Q: The target is the U6 snRNA-associated Sm-like protein LSm8 from leotiomyceta: MSFIPVKEYLNSVVRVITIDGRTYQGVLTAIDNQTNLVLTSTEERTIQPAESDAENKLEPMGVFIIRGDLVLMCGLVDEEMDASIDWMKVKGGPIESTKHT

The starting binder is a 122-residue nanobody: QVQLVESGGGMVQPGGSLRLSCAASGFTFSEAIMSWVRRAPGKGPEWVSTILQNSDETLYADSVKGRFTISRDNAKNTLYLQMNSLKPEDTALYYCARQRPGTRIEDGYDYWGQGTQVTVSS

A model of the two together, with the target as the first chain:
């Protein structure tokens, strides 16, 4: 049985959610032998829960290497929907605007 | 006891070439992501190039793309940087660094060598 790996997303804009709750969005440029992901044009998104008064944070990271053992989810970004969301104001989960695959 | 020792720097004229080497010990080199980083006088560190565990996955800063080639010999625990078409702005102290996953490529190093000086001037 073949498993279709995240390699199908190479050179596409992806959103990665890590098991420690961090969110990264960027172009998936490379995958290494330990399934570490290299993203370019990467933005880390810190999205606060609904009860929090803390501000959301969108931090440019440039080229970023995500530990493979920390990846919870990796999905293609619907770029039109993503651009329509004010990520500074949204509260809750970070999976909005990813495409079904 | 991680050690990274760079060598191969020197003075060259613009358009010249140099090959840098980095001898690694104290860790499993073949499993490491390795980078070259440079620091020009009075400036902060600048990422140059990164090579993943396999030799086919390489990344370059735009300023060096097409002129520099990173490579590794896992049997010799050695990292290389072939630098061609050198320019005066390439003048810097060049460091071999071990890259940590889960970091920005520009500042995610846990060990650095002592550096080797490259000077490009007429």
């Amino acid at each position: 049985m073949s498993f279709i790996p995240v390699k199908e997303y190479l050179n596409s804009v992806v959103r990665v959610i890590t098991i420690d709750g961090r969110t990264y969005q960027g172009v998936l440029t490379a995958i290494d032998n330990q399934t570490n992901l290299v993203l370019t044009s990467t933005e880390e998104r810190t999205i606060q829960p609904a009860e929090s008064d803390a501000e959301n944070k969108l931090e440019p990271m440039g080229v970023f290497i995500i530990r493979g053992d920390l990846v919870l989810m990796c999905g293609l970004v619907d770029e039109e929907m993503d651009a329509s969301i004010d990520w500074m104001k949204v509260k809750g989960g970070p999976i909005e605007s990813t495409k079904h695959t | 006891q991680v050690q990274l020792v760079e060598s191969g720097g020197g003075m060259v004229q613009p358009g010249g070439s140099l090959r840098l080497s980095c001898a690694a010990s104290g860790f499993t080199f073949s499993e490491a992501i390795m980078s070259w980083v440079r620091r020009a006088p009075g400036k902060g560190p600048e990422w140059v190039s990164t090579i993943l565990q396999n030799s086919d996955e390489t990344l370059y800063a735009d300023s060096v793309k097409g002129r520099f080639t990173i490579s590794r010999d896992n049997a010799k625990n050695t990292l290389y940087l072939q630098m061609n078409s050198l320019k005066p702005e390439d003048t810097a102290l060049y460091y071999c660094a071990r890259q940590r996953p889960g970091t920005r490529i520009e500042d995610g190093y846990d060990y650095w060598g002592q550096g080797t000086q490259v000077t490009v001037s007429s």

Where do they meet?

A: Mostly along target strands and neighboring loops. With each chain numbered sequentially, not by an antibody scheme, the binder's CDR2 lies against target Asp32 to Val38, and its CDR3 runs along target Met61 to Arg67. Every structure and binding outcome here is computed, not measured.

Q: Each mutant is compared with the parent sequence, meaning the best design so far. The first has arginine in place of Leu52, a CDR2 residue resting on target Asp32 and Val38. True or false: it is predicted to outperform the parent sequence.

A: False, it is predicted to underperform. No reliable pose emerges. Arginine might seem a partner for Asp32, but its long, charged side chain probably fits poorly beside Val38.

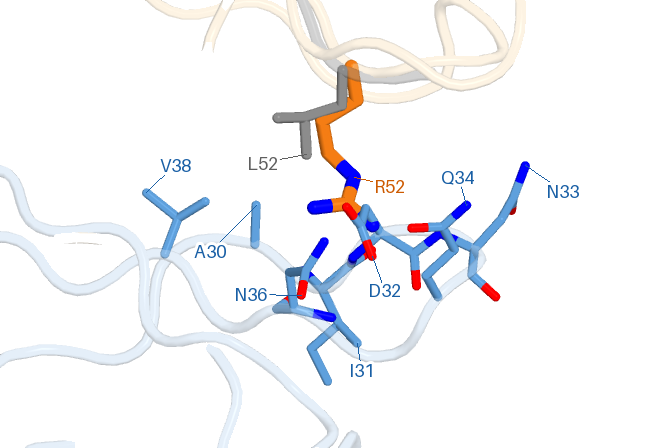
Arginine in place of Leu52, overlaid on the parent pose near target Asp32 and Val38, with the old side chain gray, the new one orange and target residues blue. The close-ups each come from a single predicted structure, whose polar contacts are dashed; the text follows the consensus of the predictions, so the two can differ.

Q: Ile105 in CDR3 touches target Val63, and their backbones share a hydrogen bond. What is the impact of alanine in place of Ile105?

A: Predicted binding strength decreases, and the binder's placement is uncertain. Alanine can make the same backbone bond, so lost hydrophobic contact is the likelier cause.

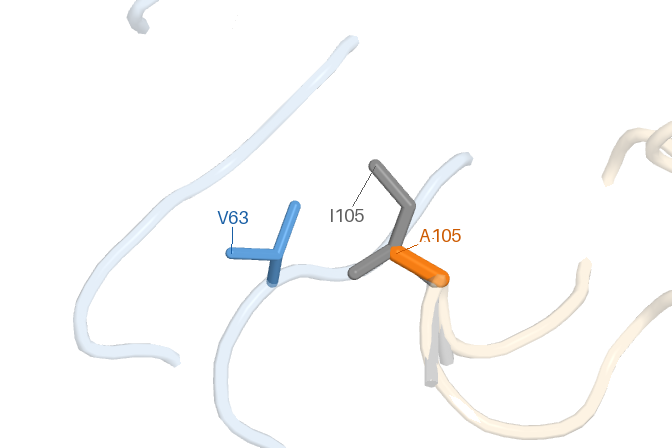
Alanine in place of Ile105, beside target Val63.

Q: Arg104 in CDR3 lies against target Met61 and Phe64. Up, down, or flat: binding with proline in place of Arg104?

A: Down, in the prediction, with no dependable contacts to inspect. Proline has little reach and restricts the backbone, and either could matter between neighbors that hydrogen-bond to the target.

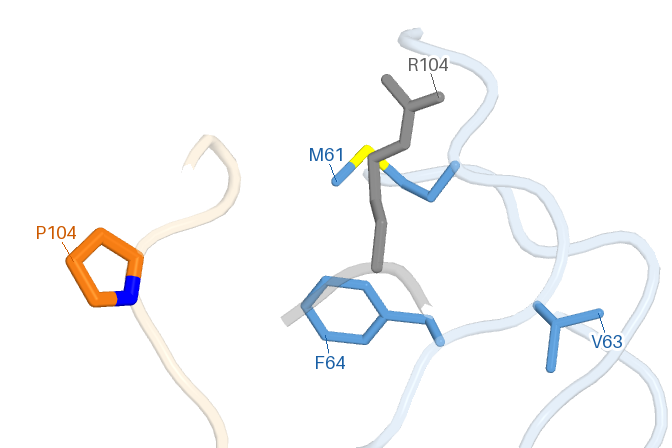
Proline in place of Arg104, overlaid on the parent pose near target Met61, Val63 and Phe64.

Q: What's the verdict on lysine in place of Leu52, the residue against target Asp32 and Val38?

A: Unfavorable: weaker predicted binding, without a settled pose. As with arginine, a nearby aspartate seems insufficient to make a long, positive side chain fit.

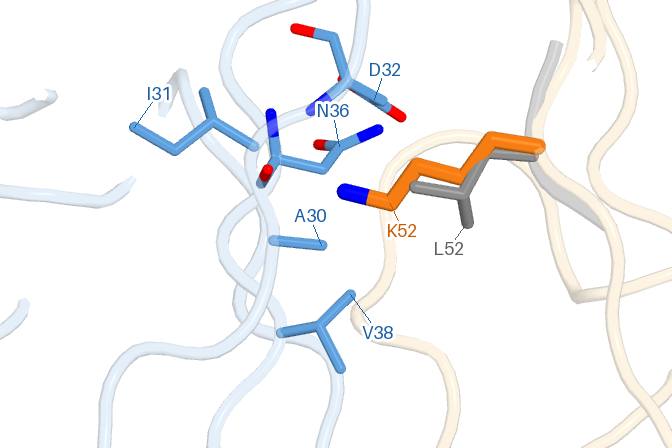
Lysine in place of Leu52, overlaid on the parent pose near target Asp32, Asn36 and Val38.

Q: Leu59 in CDR2 also contacts target Val38. True or false: asparagine in place of Leu59 would improve on the parent sequence.

A: False, it is expected to bind more weakly. The geometry is unresolved, but asparagine is roughly leucine's size and polar, which suggests that Val38 prefers a nonpolar partner.

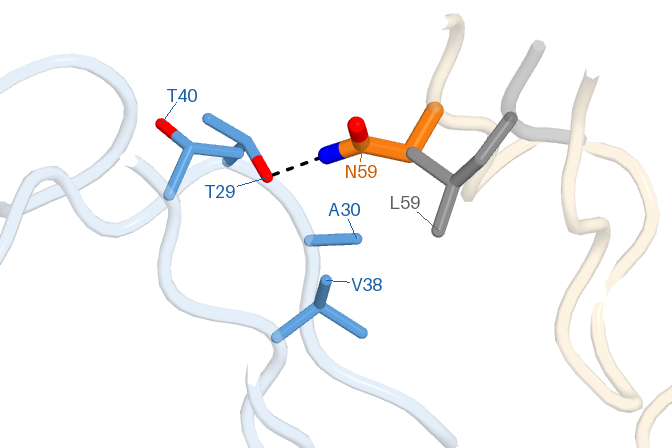
Asparagine in place of Leu59, near target Ala30 and Val38.

Q: This mutant has tyrosine in place of Leu52, which touches target Asp32 and Val38, and leucine in place of Arg104, which touches target Met61 and Phe64. How is binding affected?

A: Computed binding strength decreases, and there is no trustworthy pose. The ring may crowd position 52, or leucine may lack arginine's reach, but neither replacement can be singled out.

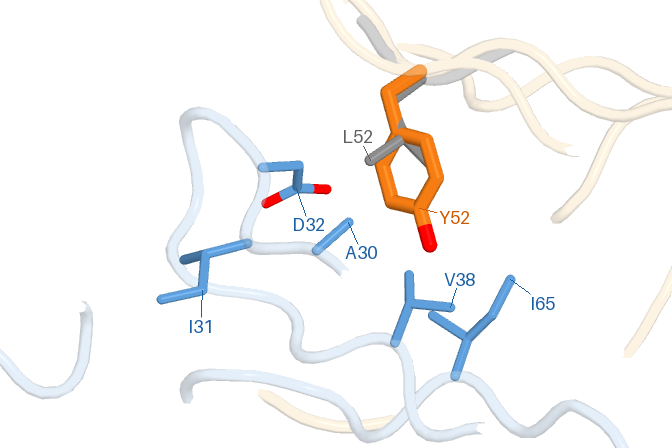
Tyrosine in place of Leu52, overlaid on the parent pose near target Asp32, Val38 and Ile65.

Q: Take methionine in place of Ile105, the partner of target Val63. Up, down, or flat?

A: Predicted binding goes down, and the new contacts are unclear. Methionine is hydrophobic too, so isoleucine's branched shape and preference for an extended backbone may be what counts.

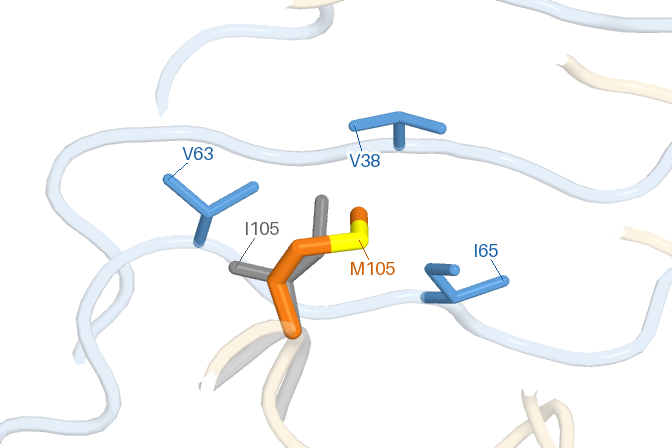
Methionine in place of Ile105, near target Val38, Val63 and Ile65.

Q: Glu31 in CDR1 only grazes target Gln34, while Arg104 covers target Met61 and Phe64. What's the verdict on methionine in place of Glu31 with glycine in place of Arg104?

A: Unfavorable: modelled binding is weaker, with no well-defined arrangement. Glycine removes a packing side chain and may loosen CDR3, though the methionine could also contribute.

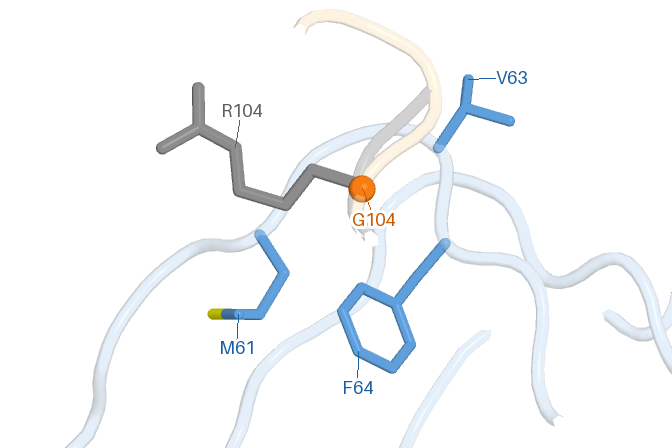
Glycine in place of Arg104, near target Met61, Val63 and Phe64.

Q: Gly102 in CDR3 makes a backbone hydrogen bond with target Ile65. True or false: a mutant with isoleucine in place of Gly102 would outperform the parent sequence.

A: True, it is predicted to bind better, and it becomes the parent sequence. Ile102 no longer shows that bond but nestles among target Thr18, Tyr24, Phe64, Ile66 and Leu70. It probably fills a largely hydrophobic pocket that glycine leaves empty.

Elsewhere, binder Pro101 gains a backbone bond with target Arg67. In CDR2, Glu57 meets target Asp32, Gln53 now bonds to that aspartate through backbone, and Asn54 loses its bond to target Asn33.

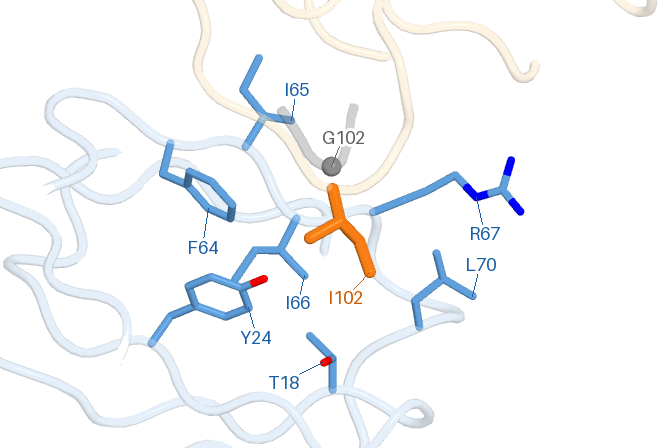
Isoleucine in place of Gly102, among target Thr18, Tyr24, Phe64, Ile66 and Leu70.

Q: What is the impact of isoleucine in place of Leu59, which leans on target Val38?

A: Predicted binding strength is about the same, so the parent sequence keeps leucine. Isoleucine also reaches Val38. Together with the asparagine result, this suggests that nonpolar character matters more here than branching.

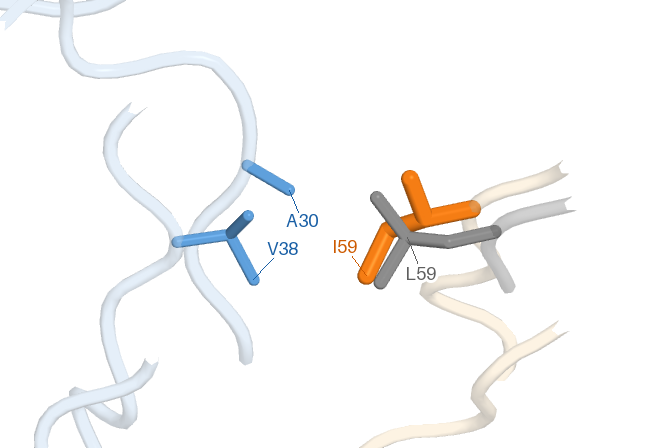
Isoleucine in place of Leu59, beside target Ala30 and Val38.

Q: Glu57 in CDR2 now sits against target Ile31 and Asp32. Up, down, or flat with leucine in place of Glu57?

A: Up, by prediction, and Leu57 joins Ile102 in the parent sequence. It keeps those contacts and adds target Ala30. The likely benefits are a nonpolar partner for Ala30 and Ile31 and the removal of a negative charge beside Asp32.

Its neighbors shift too. Binder Leu52 trades target Asp32 and Val38 for Asn36, binder Ile33 leaves Asn36, and binder Gln53 reaches target Arg67.

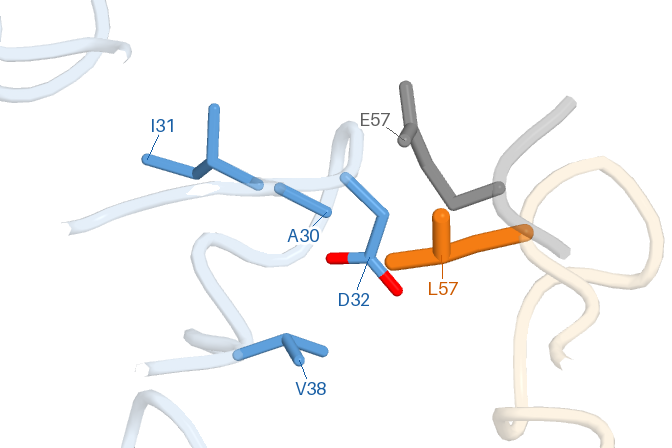
Leucine in place of Glu57, near target Ala30, Ile31 and Asp32.

Q: Thr103 in CDR3 pairs backbone to backbone with target Ile65. What's the verdict on valine in place of Thr103?

A: Unfavorable: much weaker predicted binding. The backbone bond survives, although binder Gln53 loses touch with target Arg67. Valine swaps a hydroxyl for a methyl, so the hydroxyl may matter, but the contacts don't explain so large a drop.

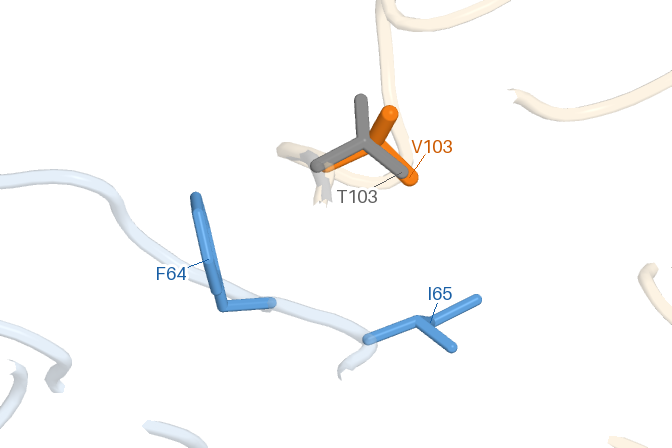
Valine in place of Thr103, beside target Phe64 and Ile65.

Q: Binder Pro101 touches target Arg67 and Leu70 and bonds to the Arg67 backbone, as Thr103 does to that of Ile65. True or false: glutamate in place of Pro101 with methionine in place of Thr103 would beat the parent sequence.

A: False, it is expected to bind far more weakly, and it cannot be placed with confidence. Losing proline's rigidity or threonine's hydroxyl could be responsible, and this mutant cannot separate them.

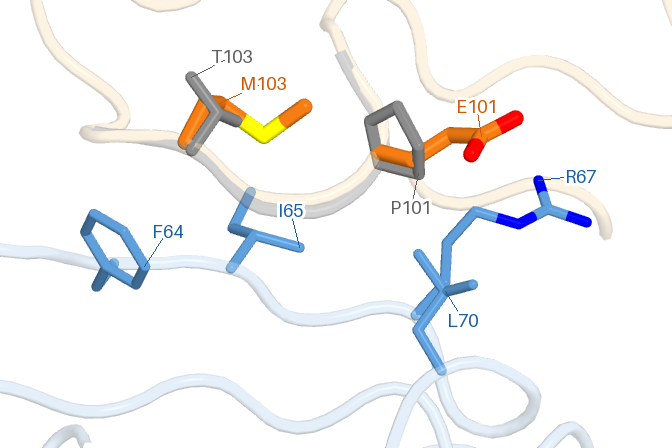
Glutamate in place of Pro101 and methionine in place of Thr103, near target Phe64, Ile65, Arg67 and Leu70.

Q: Binder Ile102 contacts target Thr18, Tyr24, Phe64, Ile66 and Leu70. What does tryptophan in place of Ile102 do to binding?

A: Computed binding strength decreases sharply. Tryptophan keeps Phe64, Ile66 and Leu70 but loses Thr18 and Tyr24, meeting target Asp20 instead. Its ring is probably too large to sit where isoleucine does.

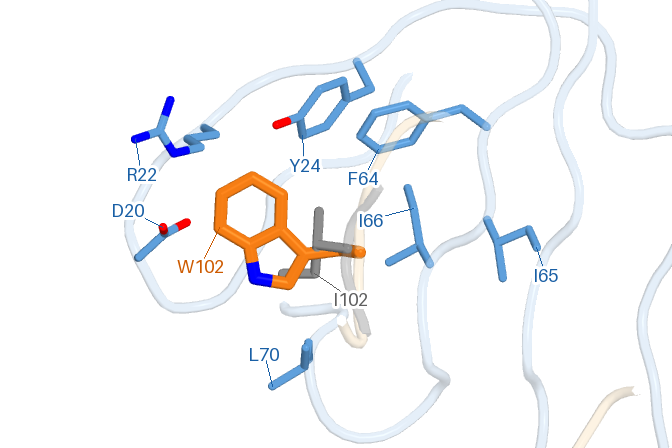
Tryptophan in place of Ile102, near target Asp20, Phe64, Ile66 and Leu70.

Q: Binder Thr103 bonds to target Ile65, and binder Ile105 bonds to target Val63 while touching both. With phenylalanine in place of each, is binding up, down, or flat?

A: Far down, as modelled, with no convincing pose. Bulky rings may disrupt the backbone pairing, though the share of each replacement is unknown.

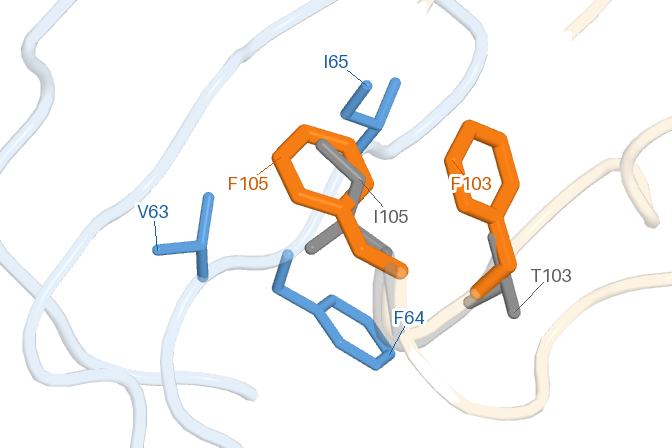
Phenylalanine in place of both Thr103 and Ile105, near target Val63, Phe64 and Ile65.

Q: Asn54 in CDR2 just brushes target Asp32, Asn33 and Gln34, and Thr103 has its backbone bond to target Ile65. What's the verdict on aspartate in place of Asn54 with serine in place of Thr103?

A: Favorable: stronger predicted binding, and both replacements are kept. Asp54 only skims Gln34, and Ser103 retains the bond to Ile65. Serine fits the idea that position 103 suits a small side chain with a hydroxyl, but the contacts don't explain the gain, and neither replacement can take the credit alone.

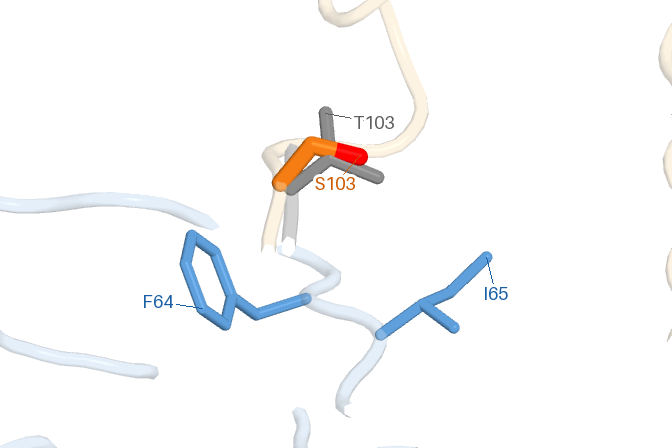
Serine in place of Thr103, beside target Phe64 and Ile65.

Q: Which design ranks best overall?

A: The one carrying Asp54, Leu57, Ile102 and Ser103: QVQLVESGGGMVQPGGSLRLSCAASGFTFSEAIMSWVRRAPGKGPEWVSTILQDSDLTLYADSVKGRFTISRDNAKNTLYLQMNSLKPEDTALYYCARQRPISRIEDGYDYWGQGTQVTVSS

It is predicted to bind far better than the starting nanobody, and its interface is modelled with confidence.

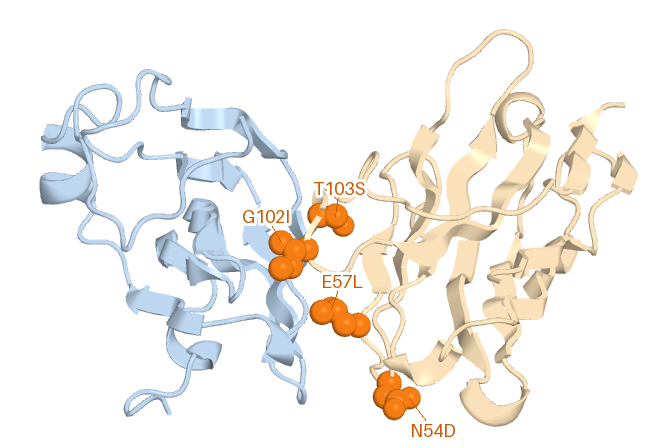
The final complex, with the target pale blue, the binder pale orange and side chains that differ from the start as orange spheres.

Q: So what does this target want from a binder?

A: The predictions favor a CDR3 that pairs with the target's backbone, binder Pro101 with Arg67, Ser103 with Ile65 and Ile105 with Val63. They favor a medium-sized hydrophobic side chain at 102, where isoleucine reaches the pocket around target Tyr24, Phe64 and Ile66. Serine or threonine suits 103, arginine at 104 covers target Met61 and Phe64, and isoleucine at 105 ranks above alanine and methionine.

In CDR2, they favor leucine at 52 and 57, and leucine or isoleucine at 59 against target Val38. Polar contacts accompany these in the best design, with binder Gln53 hydrogen-bonded to target Asn36 and binder Ser55 to target Asp32.

They disfavor long, positive side chains at 52, glutamate at 57, asparagine at 59, glycine or tryptophan at 102, valine at 103 and proline at 104. Added hydrophobic surface appears to help only where its size and shape fit the target.